# Mutating a nanobody against a DUF2237 domain-containing protein

The starting design was a 123-residue nanobody that sat against its target, a DUF2237 domain-containing protein, mainly through CDR2 and CDR3. All structures and binding outcomes here are predictions, with no experimental measurements behind them.

Target sequence: MGQGQNVLGQDLEVCCCAPMTGWYRNGFCQTDVQDRGSHTVCAEMTEEFLLFSRDRGNDLMTPRPEFNFPGLKAGDRWCLCASRWQEAFEAGMAPPVVLQSTEKSALRYVSLADLQAHALPV

Starting nanobody: EVQLVESGGGLVQPGGSLRLSCAASGFTFEHYSMSWVRQAPGKGLEWVATINHFVKVTDYVDSVKGRFTISRDNAKKSLYLQMNSLRAEDTAVYYCAAIQEDVGYSVYYFDYRGQGTLVTVSS

Predicted complex (target, then binder):
């Protein structure tokens, strides 16, 4: 695939193209050294997580056209900042994840076991 | 009112050390990843280091790895940069910056930035 590896050691799969997600806005949760947020966890938004995240200073619901960010609603998939996913997990608010679409460097921030506990079926 | 106030800059010889501090107020400090950025005379801004809001992960630009250490104290609402083995090319105004997590595009976005502190590395 040439898009890198996921947390399972396999080729990284697309996270979502509607909305078009990813650090490069190409649908993949790819990262590089310029991605300070590590937008590597492919997660499916829940209303609970979106409200939790807003309250913790990470507003994902308000559109930001200047950053090509459409605003998210429940059911959307998005490449989340790995530390924000971990914060939500520790608070009991983590959204489900797509393991095949979660980039391997997410494991700097979160454990594979915790991601597996929230994994959506493929 | 949001304030970020940097201190600890000064003149130092090559090979020397400085410790920069940044005092934050007017926002929920522990909700923000914090960065140091610098601007050398006549140059653009260069990202130096970031520490995430959980303090478990730090990242550095390659030119400072092994020499600089970023840290934070959420109780004191303070960010620090320990700079060792300083070189002439480290001369710059250093800024403390608070960032909201990037919403997935390729430019830096800083919610708040301080006024800077000057570090001069010269014989």
């Amino acid at each position: 695939m040439g898009q890198g590896q996921n947390v399972l050691g396999q080729d990284l799969e697309v996270c979502c193209c509607a909305p078009m997600t990813g650090w490069y806005r190409n649908g993949f949760c790819q990262t590089d050294v310029q991605d300070r947020g590590s937008h590597t966890v492919c997660a499916e938004m829940t209303e609970e997580f979106l409200l939790f995240s807003r309250d913790r200073g990470n507003d994902l619901m308000t559109p930001r056209p200047e950053f090509n960010f459409p605003g998210l609603k429940a059911g959307d998939r998005w490449c989340l900042c790995a530390s924000r996913w971990q914060e939500a997990f520790e608070a009991g608010m983590a959204p489900p994840v797509v393991l095949q679409s979660t980039e391997k460097s997410a494991l700097r921030y979160v454990s594979l076991a915790d991601l597996q506990a929230h994994a959506l079926p493929v | 009112e949001v304030q970020l106030v940097e201190s600890g800059g000064g003149l130092v010889q090559p090979g020397g050390s400085l410790r920069l501090s940044c005092a934050a107020s007017g926002f929920t400090f522990e909700h923000y990843s914090m960065s140091w950025v610098r601007q050398a005379p006549g140059k653009g801004l260069e990202w130096v280091a970031t520490i995430n809001h959980f303090v478990k992960v730090t990242d550095y630009v390659d030119s400072v790895k092994g020499r600089f250490t970023i840290s934070r104290d959420n109780a004191k609402k303070s960010l620090y940069l320990q700079m060792n083995s300083l070189r002439a090319e480290d001369t710059a105004v250093y800024y403390c910056a608070a960032i909201q997590e990037d919403v997935g595009y390729s430019v830096y976005y800083f919610d708040y930035r301080g006024q800077g502190t000057l570090v001069t590395v010269s014989s």

Numbering runs sequentially along each chain and follows no antibody scheme. In CDR2, H53 and F54 lay on the target helix carrying R84, Q86, E87 and E90, while binder D59 formed a salt bridge with target R108. CDR3 reached from target C81 and H39 to a loop bearing R64, F67 and F69. Framework W47 rested on target R36. Each mutant was made from the template, meaning the best design at that point.

## The CDR3 acids and the CDR2 aromatics

Consider E101Y+D102Q. Binder E101 had touched target C81 and paired with R84, and binder D102 had made a backbone hydrogen bond to target H39. Relative to the template, predicted affinity was lowered. No reliable pose emerged, so loss of the salt bridge was only a possible cause.

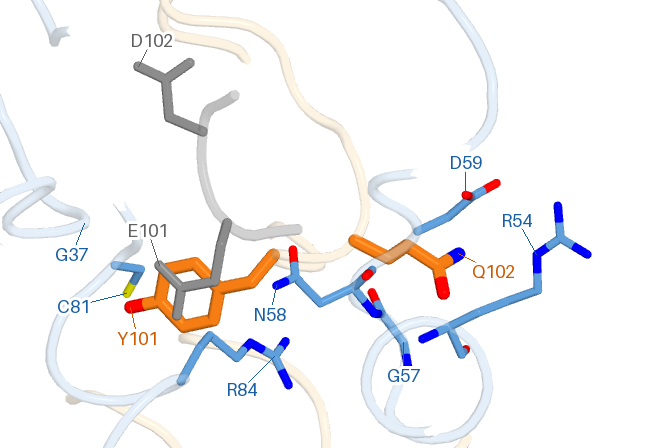
E101Y+D102Q laid onto the template's pose near target C81 and R84, with old side chains gray, new ones orange and target residues blue. Dashes in these pictures mark polar contacts in a single prediction; a bond that most other predictions lack is treated as absent in the text.

H53N+F54Q replaced a histidine that lay against target R84 and hydrogen-bonded to E87, and a phenylalanine that covered target Q86, E87 and E90. The pair seemed unfavorable to modelled binding. The mutant could not be placed with confidence; smaller amides may have covered the helix less well than rings.

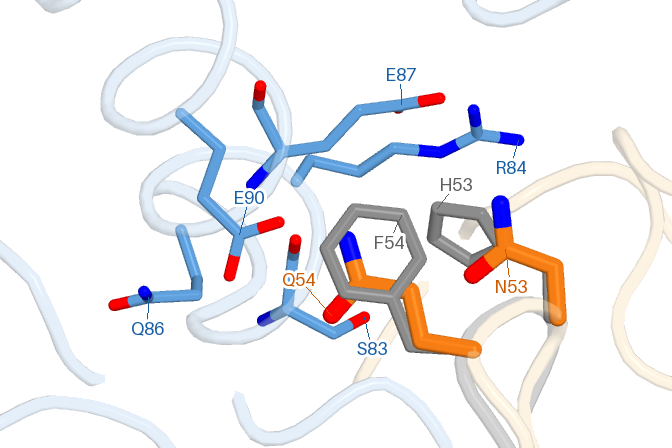
H53N+F54Q laid onto the template's pose beside target R84, Q86, E87 and E90.

E101Y+G104K changed the partner of target R84 along with a glycine that only grazed target W23 and H39. In summary, it was a predicted setback. With the pose uncertain, no contacts could explain it, though E101Y was shared with the first mutant.

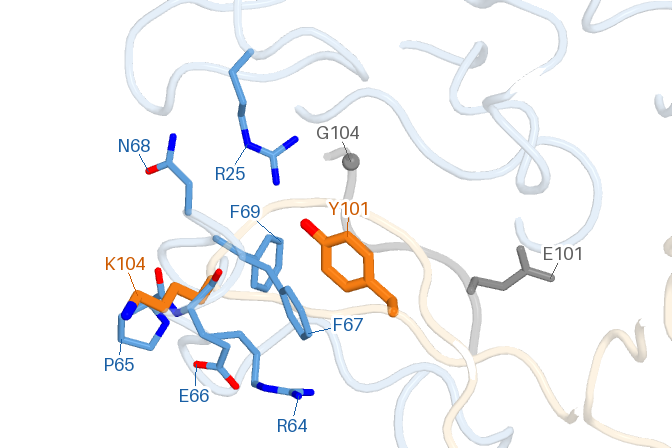
E101Y+G104K laid onto the template's pose, with target R25, R64, F67 and F69.

E101Y+D102Q+G104K combined those CDR3 mutations, at positions that had faced target C81, R84, H39 and W23. This variant was a weaker predicted binder than the template, again without a dependable pose. Suspicion fell on the recurring E101Y, but it was never tested alone.

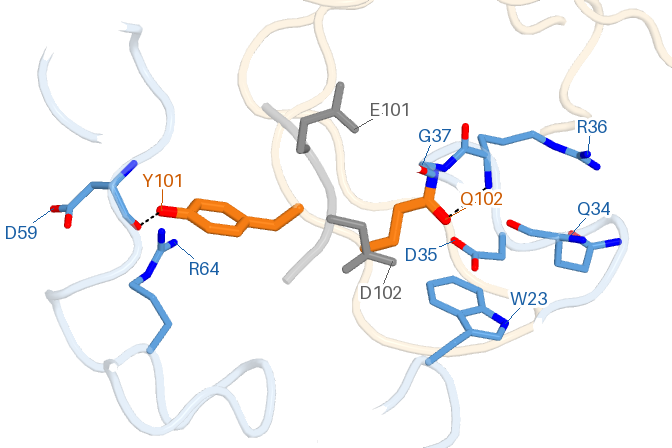
E101Y and D102Q, with target W23, Q34, R36 and R64.

## The site around target C81 and the flanking loops

Consider V57I+D102E+V107P. Binder V57 had leaned on target Y109, D102 had bonded through its backbone to target H39, and V107 had lacked a steady partner. Predicted affinity was raised greatly, and this mutant became the template.

Binder E102 kept the H39 bond, added hydrogen bonds to target N58 and the C81 backbone, and nestled among N58, L60, L80 and C81. Binder I57 reached target R108 as well as Y109, P107 met target W23 and Q34, and the unchanged V55 touched target S83. Glutamate's extra methylene probably improved its reach, and proline may have stiffened the loop, but this mutant could not apportion the gain.

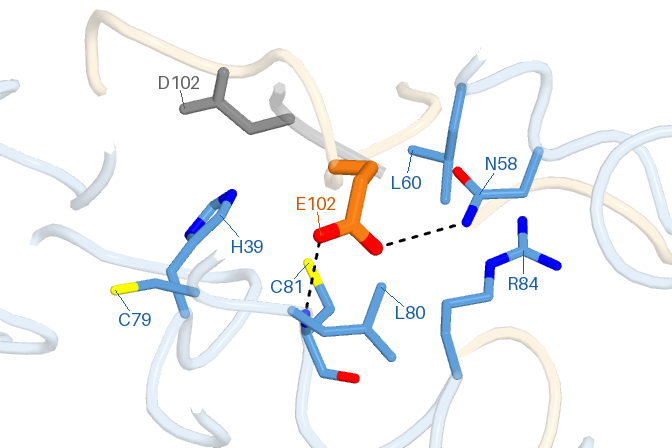
D102E among target H39, N58, L60, L80 and C81.

In H31Y+Y108D+Y109I, the old H31 of CDR1 had touched target R56 and G57, with a backbone hydrogen bond to R84. Binder Y108 had brushed target Q34, and binder Y109 had rested on target F67. Placed in the template, the set seemed strongly unfavorable to predicted binding.

The new Y31 and I109 kept their partners, while D108 had no steady one. Binder P107 lost target Q34, and binder Y105 gained target W23. These modest shifts hardly explained so large a drop; perhaps the lost tyrosines had supported the shape of CDR3.

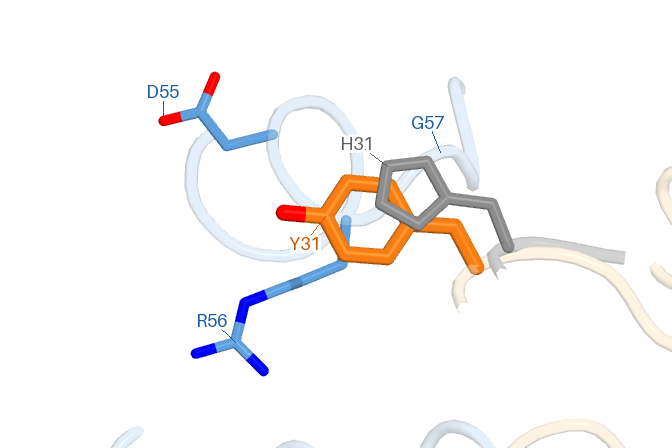
H31Y beside target D55, R56 and G57.

E102D+Y105N+S106T shortened the glutamate beside target C81, removed a ring lying on target R25, F67 and N68, and enlarged a serine that skimmed target W23. The computed result was a large setback. Binder D102 retained the glutamate's partners, and T106 made only glancing contact. Binder N105 touched target F67 and bonded to its backbone but gave up R25 and N68. Either the shorter acid or the lost aromatic surface could have been responsible.

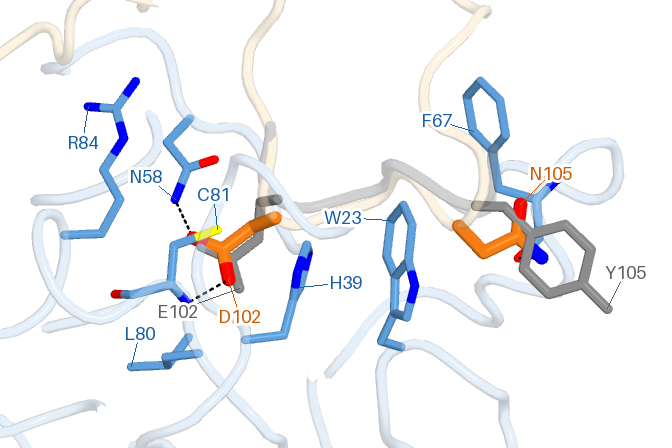
E102D and Y105N, with target H39, N58, F67 and C81.

## CDR3 beside target N58 and F67

Q100N+G104K altered a glutamine bonded to the backbone of target G57 and a glycine in faint contact with target W23, R25 and H39. This variant was a stronger predicted binder than the template, and both mutations were carried forward.

Binder N100 kept the G57 bond and added one to target N58. Binder K104 lay on target F67, although close to the like charge of R64, and binder Y105 picked up target W23. The added bonding and packing plausibly outweighed the repulsion. G104K was thus tolerable here, despite its earlier showings with E101Y.

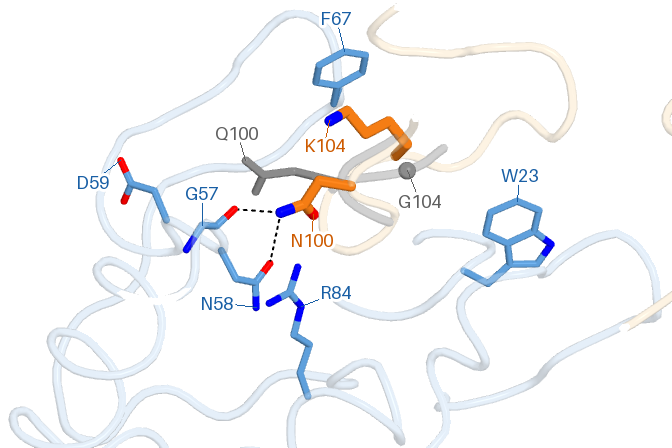
Q100N+G104K, with target W23, G57, N58 and F67.

Consider Y109E, at the binder tyrosine resting on target F67. Expected affinity was raised, and the mutation joined the template. E109 still touched F67, binder K104 no longer sat close to target R64, and binder P107 lost target W23. An acid may have suited this positively charged neighborhood while its methylenes preserved the packing.

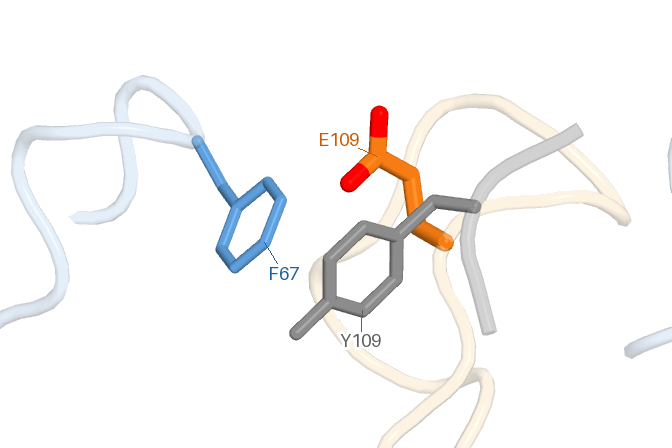
Y109E next to target F67.

## The target strands and neighboring helices

E102I replaced the glutamate that now hydrogen-bonded to target N58, W78 and the C81 backbone while touching L60 and L80. It seemed highly unfavorable to computed binding. Isoleucine kept only the backbone bond to target H39 and contact with N58 and L60. Binder N100 lost its bond to N58, and binder K104 again approached target R64. The site evidently needed hydrogen-bond acceptors, which a hydrocarbon side chain could not supply.

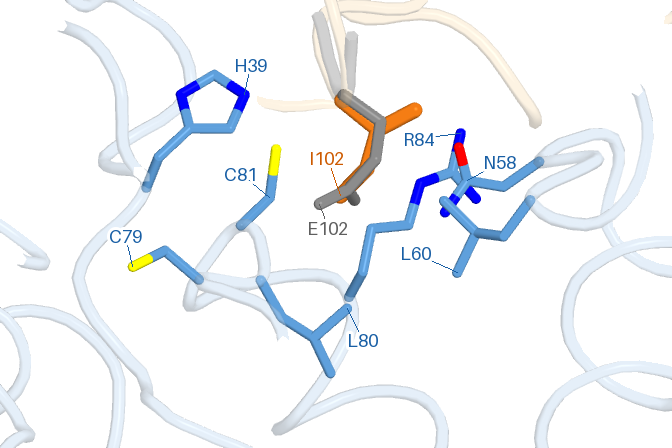
E102I among target H39, N58, L60, L80 and C81.

V55M+E102H changed that same glutamate and a CDR2 valine set against target S83, Q86 and Y109. In summary, it was a major predicted setback. Binder M55 retained only Q86. Binder H102 bonded to target H39, N58 and the D59 backbone but lost W78, L80 and C81. Binder N52 and N100 lost their bonds to target S83 and N58 respectively, and K104 neared target R64. Both replacements probably fitted poorly, though their effects were not separated.

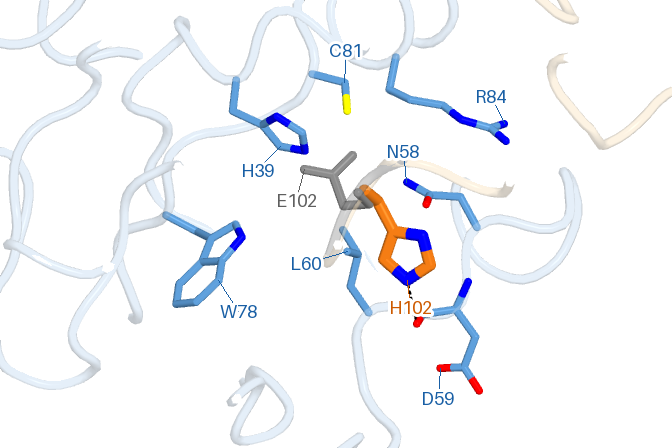
E102H with target N58, D59, L60, W78 and C81.

I57Q+D59W+E102W replaced the isoleucine on target R108 and Y109, the aspartate paired with target R108, and the glutamate beside target C81. This variant was predicted to bind far more weakly than the template and yielded no trustworthy pose. A lost salt bridge and crowding by tryptophan were plausible but unconfirmed causes.

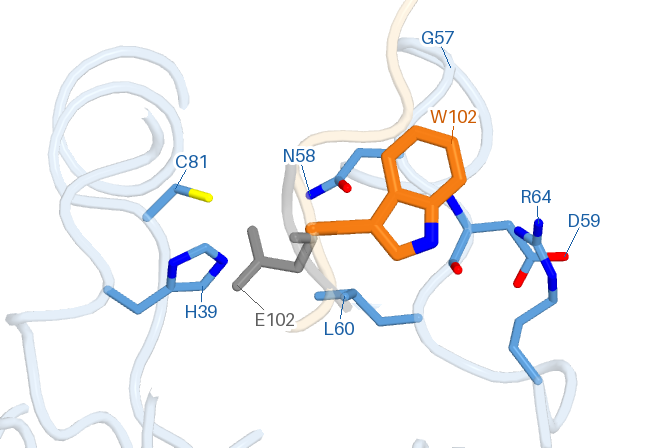
E102W with target H39, N58, L60 and C81.

## CDR1 and the CDR3 glutamates

Consider H31F, where the binder histidine had contacted target R56 and G57 and bonded through its backbone to R84. Predicted affinity was neither appreciably raised nor lowered, so the template kept H31. Phenylalanine preserved these contacts, although binder E102 lost its bond to target W78. Either ring apparently sufficed, and the backbone bond required no particular side chain.

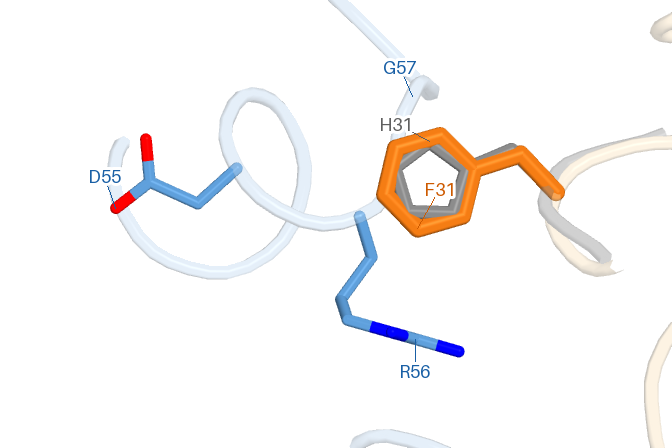
H31F beside target D55, R56 and G57.

E109W put a large aromatic in place of the binder glutamate touching target F67. It seemed unfavorable to modelled binding. W109 still met F67 and binder P107 regained target W23, but binder E102 lost its bond to target W78. Since tyrosine and tryptophan both trailed glutamate, charge or smaller size probably mattered more here than aromatic surface.

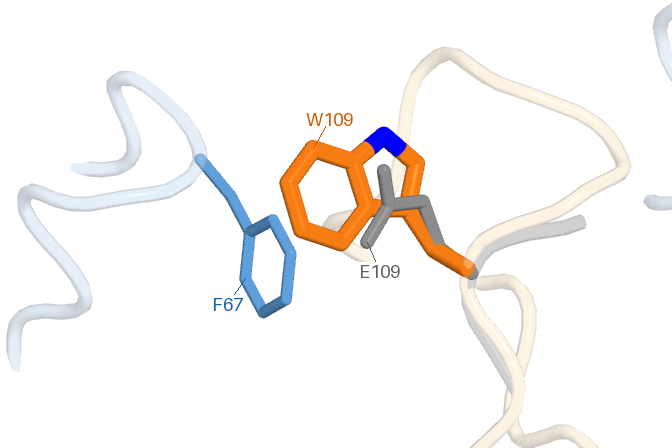
E109W next to target F67.

E102D, now on its own, shortened the binder side chain bonded to target N58, W78 and C81. The predicted outcome was a large setback. Aspartate kept target H39, N58, L60 and C81 but lost W78 and L80, and new contacts from binder N100, K104 and P107 did not compensate. With charge unchanged, reach was the likely difference, suggesting that D102E had contributed to the earlier gain.

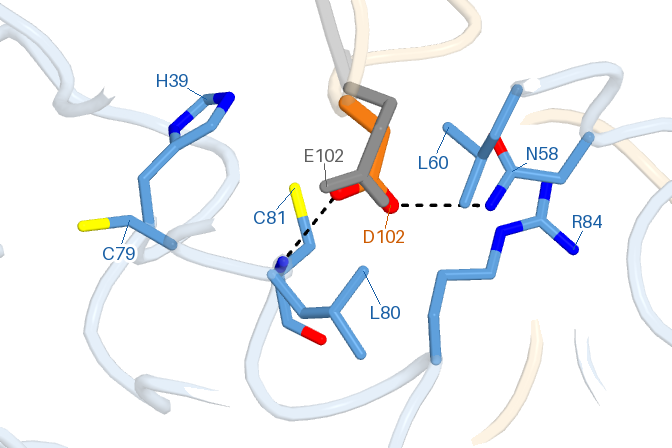
E102D among target H39, N58, L60, L80 and C81.

## The whole interface

The best design carried V57I+Q100N+D102E+G104K+V107P+Y109E. It was predicted to bind far better than the start, with a confidently modelled interface.

Final nanobody: EVQLVESGGGLVQPGGSLRLSCAASGFTFEHYSMSWVRQAPGKGLEWVATINHFVKITDYVDSVKGRFTISRDNAKKSLYLQMNSLRAEDTAVYYCAAINEEVKYSPYEFDYRGQGTLVTVSS

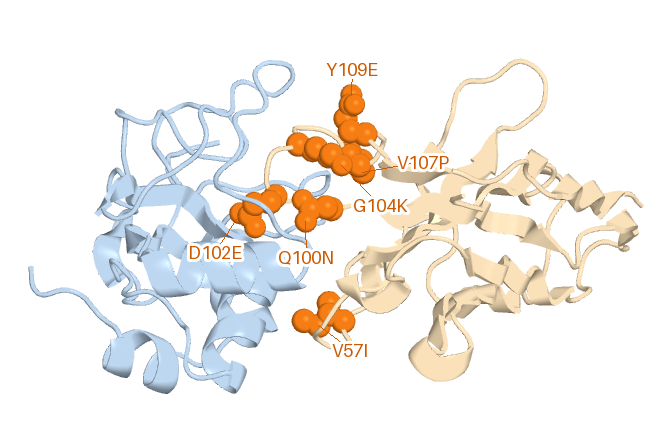
The final complex, with the target pale blue, the binder pale orange and side chains that differ from the start as orange spheres.

The predictions most clearly favored glutamate at binder position 102, long and polar enough to engage target N58, W78 and the C81 backbone. They also preferred glutamate to tyrosine or tryptophan at binder 109. Binder I57, N100, K104 and P107 were favored only as members of groups, while position 31 accepted either histidine or phenylalanine.

The favored interface also retained binder rings H53 and F54 on the target helix, V55 beside target S83, an acid at binder 59 facing target R108, and binder V103 and Y105 on the target's F67 loop. The predictions argued most strongly against a shorter, nonpolar or bulky side chain at 102. More tentatively, because these mutations came in groups, they disfavored E101Y and replacing binder H53, F54, V55, D59, Y105 or Y108.